# Fitting a minibinder to a polyamine aminopropyltransferase

The target is a polyamine aminopropyltransferase from Bacillota, and the binder is a 93-residue helical miniprotein. Every structure and binding outcome here is a computed prediction, not a measurement.

Target sequence: MGTFHENDLISLYLSELKEIENIKSERQAIQLYIHPVLGKVLVINDEIQHIENYQCIYHEMLVHLPISFIPYPQQALIIGGGSLFSAYELLKYTSITKVVLCDYDPAVISLMEKNYPHVEKVLTDKRFHYINSDAKKYLEVETNQYDIIINDCFNIIKEVSPSGKPLADLLFEKLTHNGICSDIIYRHIFDQETTCATLEKMKAYSNVCFSLVTVPEYPGILHLEVLWGKNDKLKQTARNACNLEQFQSHMFQYYNPTMLPYYLYLPKYLDAVFNK

Starting design: GLEELAKKLKELGKKGKNASEEDREEALKIALEGMEVASKNLDDAELMAVEFKSNLKKMGLSEEDLAEYQEAAHKAVNEGRKQAEAEEAAEKQ

Predicted starting complex, target first:
């Protein structure tokens, strides 16, 4: 059993947790639990990272929402995402020739490989490349460019490179001609400072749109998904998925590409912050 | 031009599983030529890569022929991207 504190204002209590792994890497404290309803529950430094039975909501929205604006995505970068769910989703696209994942803790990948069947499929795919590095350092020296960049880390406006450049700007610079970055602000109503700062930063980009995501490990709480980049379809009013012919119904547990325009929403209580 | 090639491939694709071996050979030829033409513009390359693949799959091309097409599509889109990035760099100068 356990109580998971996200900040001074909210906690989640989960009864009936059974611990099945407990390791401490050079970087982090990592636990894996099993829950009779949620399935496996991954915890890093006392924060729930995902739950097995419904992680698809988070990872499918993080990956498939932005990629639906890109007709033929070829190269992808994932920042963090050591659980390999985002990589697994990206590798479903036959147009993808390369997926680079930059995560600094291989212990997470090793634990996932032991306990989750999707990991072997990712690690044996020739298109997949793991970079064991701090993403901020990697991005300053990396010269490759990507059609899609998935930030599966926190605080894109608070994280800065060694040279002082915000992570959001570094990601933008690594985009190809029509590329898109994706990020999720966790529990935006309980982190108003980060949310407002992110929305202010997003005003600097010409192409931006938003969505909402809710996940069972944060019941009753909304996450704000942010897409920004060089792809001008992000700002168009009528937006249909431009790669529908690549989609097969078995690719998704949650995401429905025919519903793309209905996912895209900025709550009115945030509209004044972003639009004026 | 690309529009004519796309129309021809779409017409062949309508035959679906009733396509002859000659139809499949012609469709592959048109798709490879069309991707080379489309490679001059990133938007064209991206859209045609998906559209042409859809038509070829409906006709039941062999795994070998589909792999040949996929390689050409990857190359064409990559060439289109390089072209767009070079044009962006030139505009900044």
């Amino acid at each position: 059993m356990g109580t998971f504190h996200e900040n001074d204002l909210i906690s989640l209590y989960l009864s009936e947790l059974k611990e099945i792994e407990n390791i401490k890497s050079e970087r982090q404290a990592i636990q894996l639990y099993i829950h009779p309803v949620l399935g496996k529950v991954l915890v890093i430094n006392d924060e729930i990272q995902h739950i097995e039975n419904y992680q698809c909501i988070y990872h499918e929205m993080l990956v498939h929402l932005p990629i639906s604006f890109i007709p033929y995505p070829q190269q992808a970068l994932i920042i963090g995402g050591g659980s390999l769910f985002s990589a697994y989703e990206l590798l479903k696209y036959t147009s993808i020739t390369k997926v680079v994942l930059c995560d600094y803790d291989p212990a997470v990948i090793s634990l996932m490989e032991k306990n989750y069947p999707h990991v072997e499929k990712v690690l044996t795919d020739k298109r997949f490349h793991y970079i064991n590095s701090d993403a901020k350092k990697y991005l300053e020296v990396e010269t490759n460019q990507y059609d899609i960049i998935i930030n599966d880390c926190f605080n894109i406006i608070k994280e800065v490179s060694p040279s002082g450049k915000p992570l959001a700007d570094l990601l933008f610079e690594k985009l190809t001609h029509n590329g898109i970055c994706s990020d999720i602000i966790y529990r935006h109503i309980f982190d108003q400072e980060t949310t407002c700062a992110t929305l202010e930063k997003m005003k600097a980009y010409s192409n931006v749109c938003f969505s909402l995501v809710t996940v069972p490990e944060y019941p009753g709480i909304l996450h704000l998904e942010v897409l920004w980049g060089k792809n001008d379809k992000l700002k168009q009013t009528a937006r249909n998925a431009c790669n529908l012919e690549q989609f097969q119904s078995h690719m998704f547990q949650y995401y429905n590409p025919t519903m793309l325009p209905y996912y895209l929403y900025l709550p009115k209580y945030l509209d004044a912050v972003f639009n004026k | 031009g690309l529009e004519e090639l796309a129309k021809k491939l779409k017409e062949l694709g309508k035959k679906g599983k009733n396509a002859s071996e000659e139809d499949r050979e012609e469709a592959l030829k048109i798709a490879l030529e069309g991707m080379e033409v489309a490679s001059k513009n990133l938007d064209d390359a991206e859209l045609m890569a998906v559209e042409f693949k859809s038509n070829l799959k409906k006709m039941g091309l062999s795994e070998e022929d589909l792999a040949e097409y996929q390689e050409a599509a990857h190359k064409a889109v990559n060439e289109g991207r390089k072209q767009a990035e070079a044009e962006e760099a030139a505009e900044k100068q």

The binder lays its third and fourth helices across a patch made mostly of loops. Helix 3 meets target Pro71, Tyr72 and Thr94, plus the helical Glu245 and Gln246. Helix 4 runs from target Tyr72 and Gln74 toward Asp147 and His177.

Every replacement is in the binder. Each mutant is built on and compared with the reference, the best design so far.

## 1. His74 to Arg

Problem: His74 hydrogen-bonds to target Tyr72, has a backbone hydrogen bond with Gln74, and touches Ser95 and Thr97. How would Arg change the interaction?

Solution: It is predicted to weaken it greatly, leaving no reliable pose. Arginine probably cannot fit where the compact ring sits.

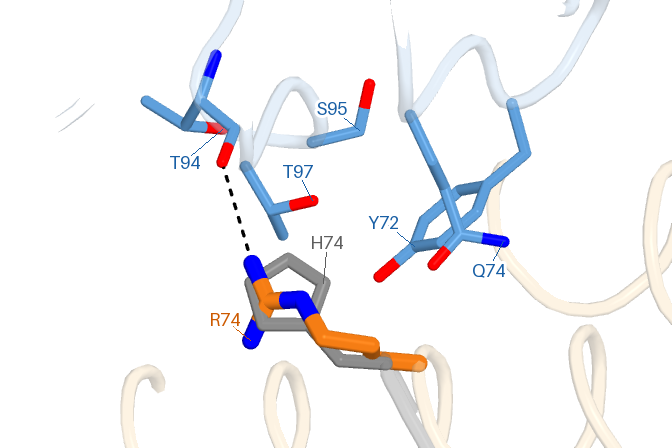
His74 to Arg (old side chain gray, new orange), with target Tyr72, Gln74, Thr94, Ser95 and Thr97 in blue. Throughout, dashed lines are the polar contacts of just the one model drawn; the text goes by what most predictions agree on, which may be fewer bonds.

## 2. Asn78 to His, Arg81 to Met

Problem: Asn78 grazes target Gln74. Arg81 hydrogen-bonds to that residue, forms a salt bridge with target Asp147 and touches Thr176. Would you keep this mutant or drop it?

Solution: Drop it; predicted binding suffers badly, and placement becomes uncertain. Losing the positive charge is a plausible cause, though neither replacement is tested alone.

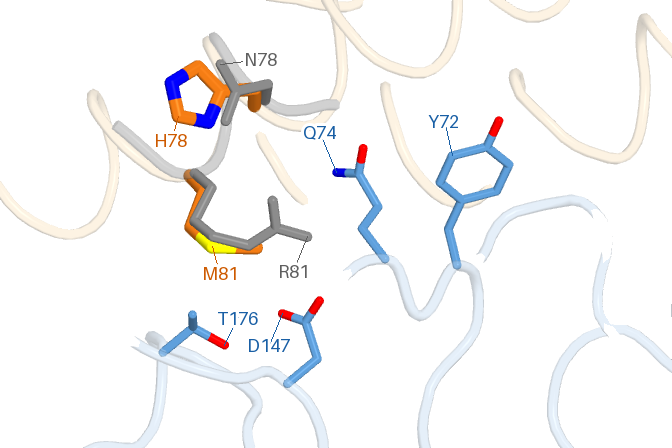
Arg81 to Met and Asn78 to His, with target Tyr72, Gln74, Asp147 and Thr176.

## 3. Ala73 to Met

Problem: Ala73 just brushes target Tyr72. If Met here were the only difference, would binding remain the same?

Solution: No, it is expected to decrease. The binder finds no convincing position, perhaps because methionine crowds the tyrosine.

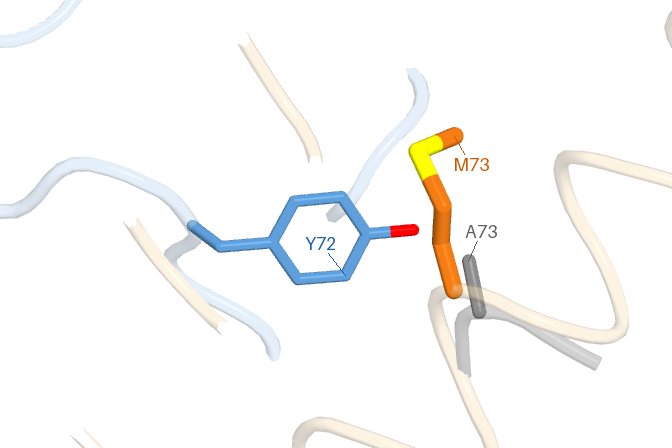
Ala73 to Met, with target Tyr72.

## 4. Ala49 to Val

Problem: Ala49 rests against target Tyr72. Could Val boost binding?

Solution: No, modelled binding falls sharply, with no dependable pose. The space beside the ring seems too tight for a branched side chain.

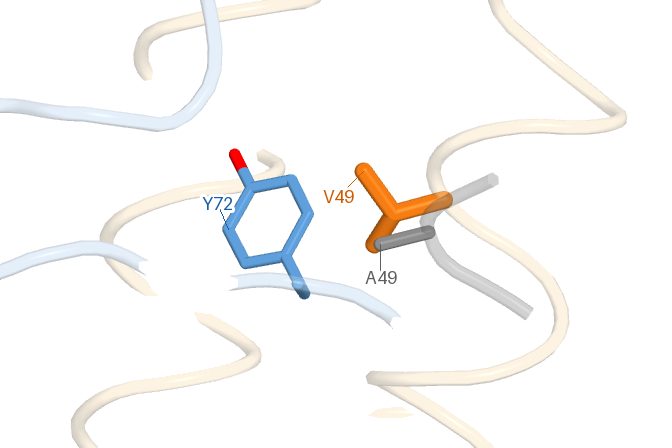
Ala49 to Val, with target Tyr72.

## 5. Leu47 to Val, Glu88 to Leu

Problem: Leu47 leans on target Pro71, and Glu88 hydrogen-bonds to target His177. How do these replacements alter the interaction?

Solution: They leave predicted binding about level, so the reference stays. Val47 only skims target Pro71 and Asn243, Leu88 makes no lasting contact, and binder Val50 picks up Asn243. Neither original contact appears essential.

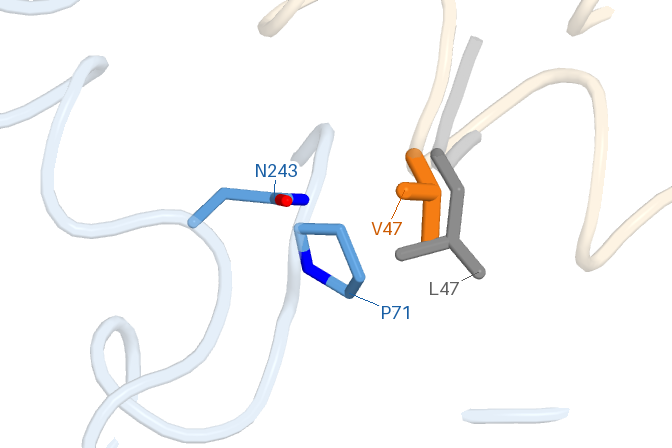
Leu47 to Val, with target Pro71 and Asn243.

## 6. His74 to Leu

Problem: His74 sits among target Tyr72, Gln74, Ser95 and Thr97. How would Leu change the interaction?

Solution: It would weaken it severely, according to the prediction, and no clear pose emerges. Leucine's side chain cannot hydrogen-bond, which likely suits these polar neighbors poorly.

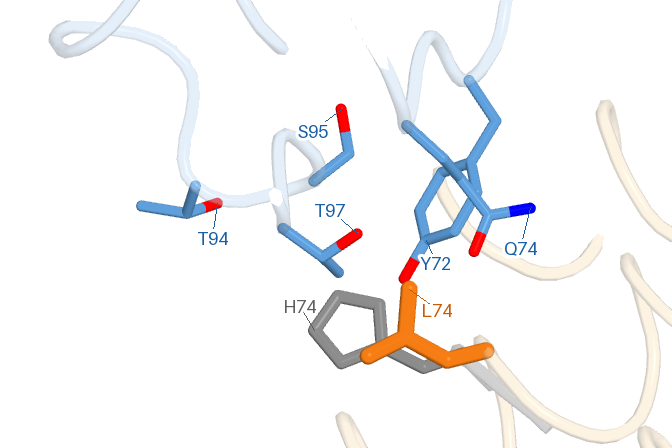
His74 to Leu, with target Tyr72, Gln74, Thr94, Ser95 and Thr97.

## 7. Arg81 to Asp

Problem: Arg81 pairs with target Asp147 and contacts Gln74 and Thr176. Would you keep the Asp mutant?

Solution: Drop it; computed binding suffers and the docking is unreliable. A negative charge here probably repels target Asp147.

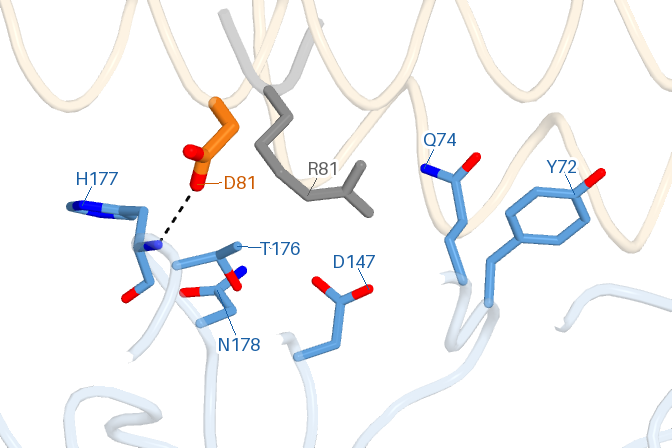
Arg81 to Asp, with target Tyr72, Gln74, Asp147, Thr176, His177 and Asn178.

## 8. Ala49 to Leu

Problem: Ala49 sets its methyl against target Tyr72. With Leu as the only difference, would binding hold steady?

Solution: No, it is predicted to drop steeply, without a trustworthy pose. As with valine, bulk is the likely trouble.

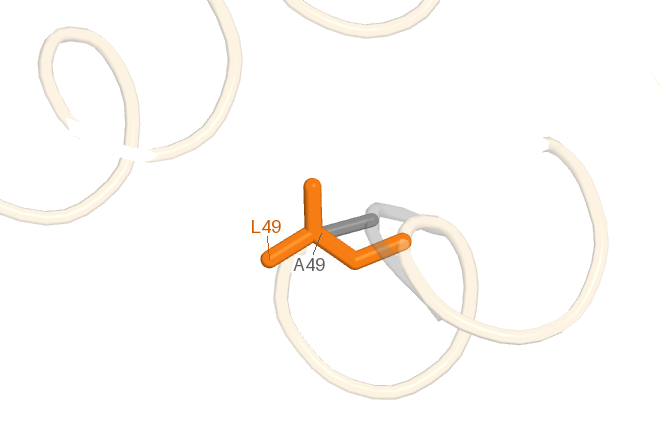
Ala49 to Leu, with the old binder laid onto the new pose and no target residue near enough to draw.

## 9. Glu46 to Asp, Glu85 to Asp

Problem: Glu46 lies against target Pro71 and Tyr72, while Glu85 grazes target Gln145, Thr176 and His177. Could shortening both boost binding?

Solution: No, predicted binding declines and the pose is uncertain. Shorter acids may pack less well, but the blame cannot be divided between them.

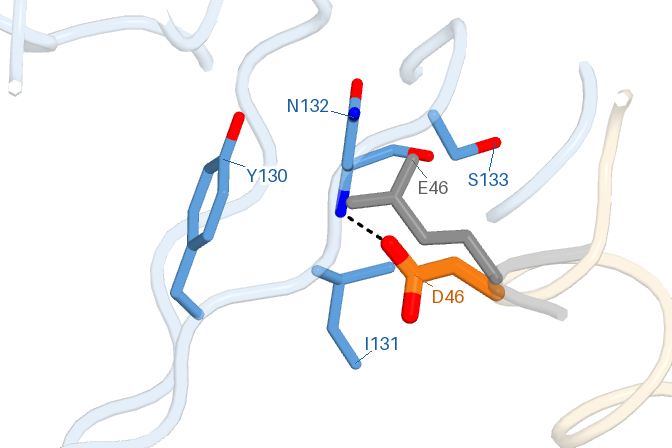
Glu46 to Asp, with the old binder laid onto the new pose, beside target Tyr130, Ile131, Asn132 and Ser133.

## 10. Glu46 to Gln

Problem: Glu46 touches target Pro71 and Tyr72. How does Gln alter the interaction?

Solution: The predicted interaction is greatly enhanced, and this mutant becomes the reference. Gln46 rests on target Pro71 and hydrogen-bonds to its backbone. That likely explains the gain, since an amide can donate a hydrogen to a carbonyl and a charged glutamate cannot. Binder Val50 now meets target Pro71 and Tyr72, and binder Ala73 settles against Tyr72, although Glu88 loses its bond to target His177.

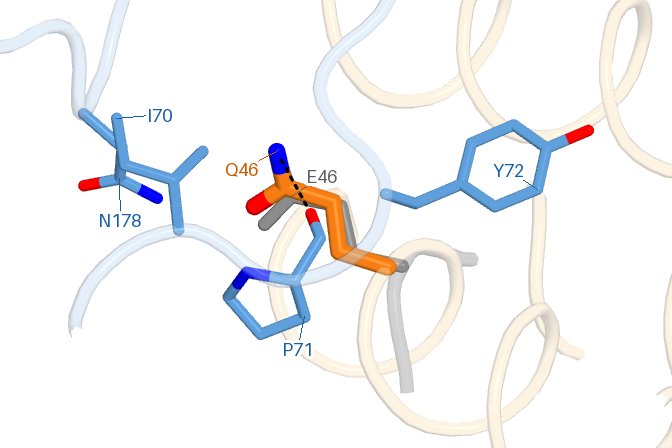
Glu46 to Gln, with target Ile70, Pro71, Tyr72 and Asn178.

## 11. Ala73 to Phe

Problem: Ala73 now sits against target Tyr72. How would Phe change the interaction?

Solution: It is expected to weaken it drastically, with no credible pose. Like methionine, the ring probably needs more room than exists.

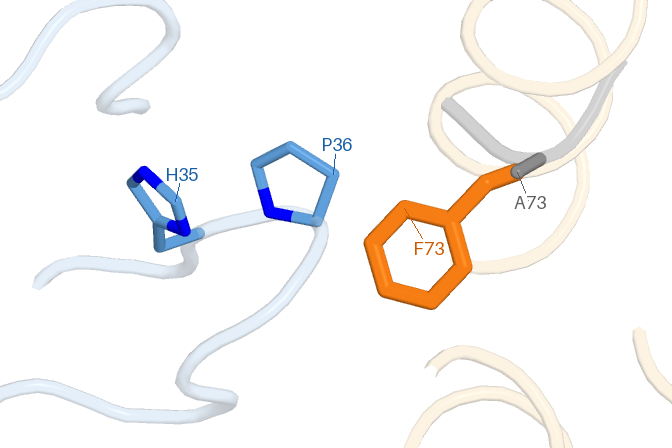
Ala73 to Phe, with the old binder laid onto the new pose, beside target His35 and Pro36.

## 12. Glu51 to Ser, Lys53 to Glu

Problem: Glu51 has no stable target contact, and Lys53 hydrogen-bonds to target Thr94. Would you keep this pair or drop it?

Solution: Keep it; predicted binding improves, giving a new reference. Ser51 hydrogen-bonds to target Glu245, and Glu53 still bonds to Thr94. Binder Gln46 regains target Tyr72 and binder Glu88 regains His177, while binder Asp43, Ser54 and Gln70 lose hydrogen bonds. Removing an acid near Glu245 may relieve repulsion, but either replacement could be responsible.

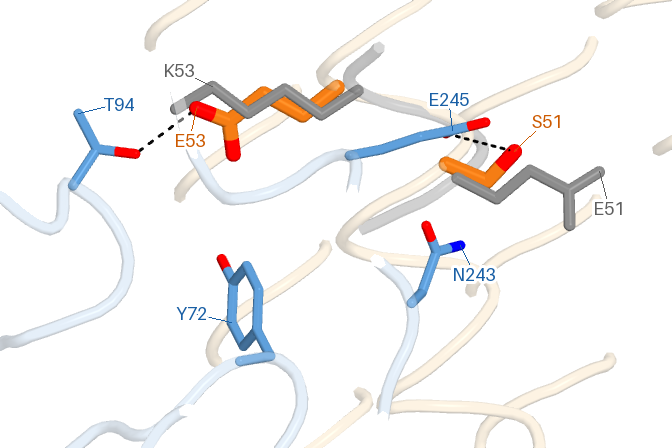
Lys53 to Glu and Glu51 to Ser, with target Tyr72, Thr94, Asn243 and Glu245.

## 13. Val50 to Leu

Problem: Val50 nestles among target Pro71, Tyr72, Glu245 and Gln246. If Leu were the only change, would binding stay the same?

Solution: No, modelled binding decreases sharply. Leu50 trades target Glu245 for Asn243, binder Ser51 loses its bond to Glu245, and binder Ala73 comes off Tyr72. The longer side chain may wedge the surfaces apart.

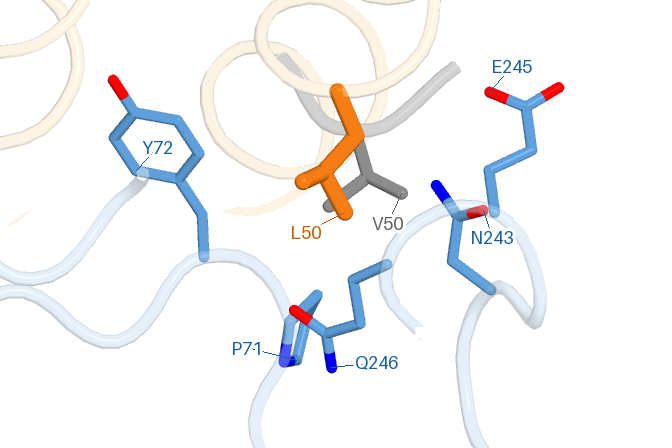
Val50 to Leu, with target Pro71, Tyr72, Asn243, Glu245 and Gln246.

## 14. Ala84 to Gln

Problem: Ala84 touches target His177. Could Gln boost binding?

Solution: No, predicted binding stays about level, so Ala remains. Gln84 keeps the contact, suggesting spare room here. Binder Asp43 gains a bond to target Asn178, while His74 loses its backbone bond with target Gln74 and Arg81 leaves target Thr176.

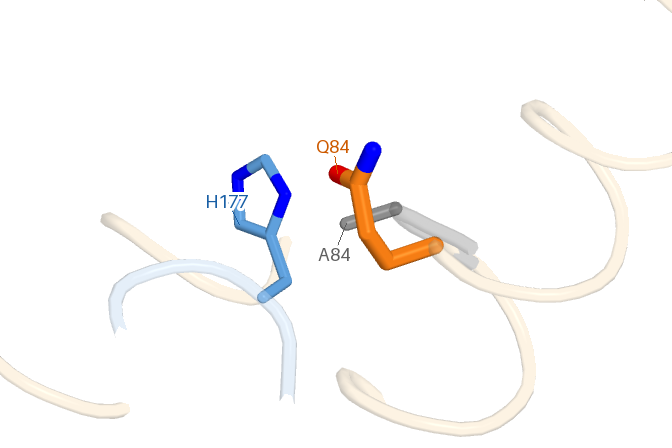
Ala84 to Gln, with target His177.

## 15. Val77 to Tyr

Problem: Val77 presses against target Tyr72 and Gln74. How does Tyr alter the interaction?

Solution: The computed interaction is greatly diminished, and no firm pose remains. The large ring likely collides with the target loop.

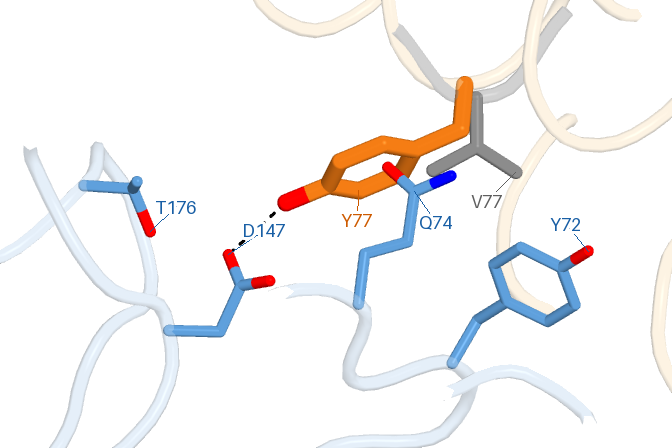
Val77 to Tyr, with target Tyr72, Gln74, Asp147 and Thr176.

## 16. Arg81 to Lys

Problem: Arg81 engages target Gln74, Asp147 and Thr176. How would Lys change the interaction?

Solution: It is predicted to strengthen it, and Lys joins the reference. Lys81 keeps the same partners, salt bridge included. Binder Asp43 bonds to target Asn178, and binder His74 shifts a hydrogen bond from target Tyr72 to Gln74. Binder Gln46 and Ser51 release target Tyr72 and Glu245, respectively. The retained charge probably preserves the fit, but these contacts do not clearly explain the gain.

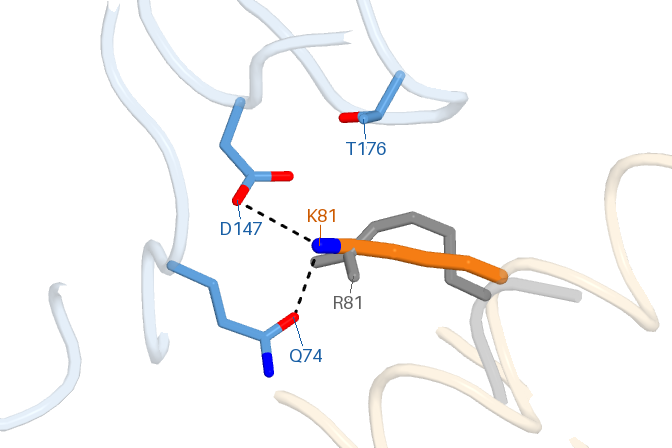
Arg81 to Lys, with target Gln74, Asp147 and Thr176.

## 17. Leu47 to Gly, Ala73 to Gly

Problem: Leu47 rests on target Pro71, and Ala73 on target Tyr72. Would you keep glycines at both positions?

Solution: Drop them; predicted binding suffers. Gly47 only brushes target Pro71 and Asn243, and Gly73 hardly reaches Tyr72, though binder Ser51 regains its bond to target Glu245. Lost packing or floppier helices could be responsible, at either position.

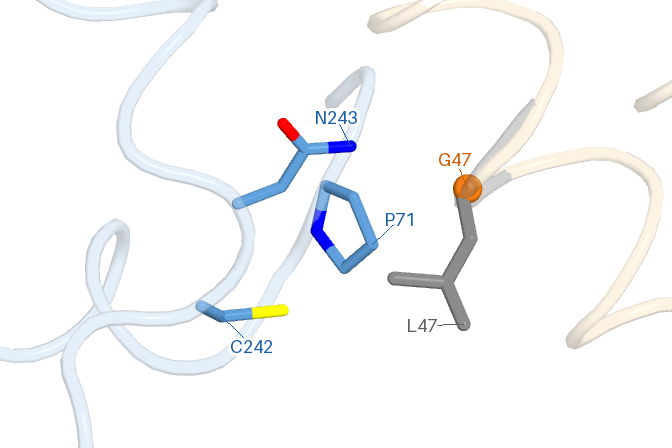
Leu47 to Gly, with target Pro71, Cys242 and Asn243.

## What this target wants

The best design is mutant 16, carrying Glu46 to Gln, Glu51 to Ser, Lys53 to Glu and Arg81 to Lys. It is predicted to bind far better than the start, with a confidently modelled interface.

Final design: GLEELAKKLKELGKKGKNASEEDREEALKIALEGMEVASKNLDDAQLMAVSFESNLKKMGLSEEDLAEYQEAAHKAVNEGKKQAEAEEAAEKQ

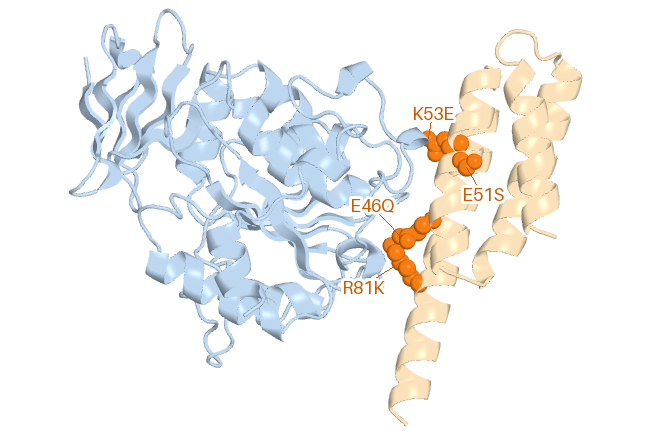
The final complex, with the target pale blue, the binder pale orange and side chains that differ from the start as orange spheres.

The predictions favor a close fit around target Pro71 and Tyr72, made by small binder side chains: Ala49, Val50, Ala73 and Val77. Around these they favor matched polar groups: an amide at binder position 46 for target Pro71's backbone and Asn178, histidine at 74 among the polar loop residues, and a positive charge at 81, preferably lysine, facing target Asp147. Binder Ser51 and Glu53 are favored as a pair, while positions 84 and 88 appear more forgiving.

The predictions argue against extra bulk at binder positions 49, 50, 73 or 77, against Arg or Leu at 74, against an acid at 81, and against trimming both 47 and 73 to glycine.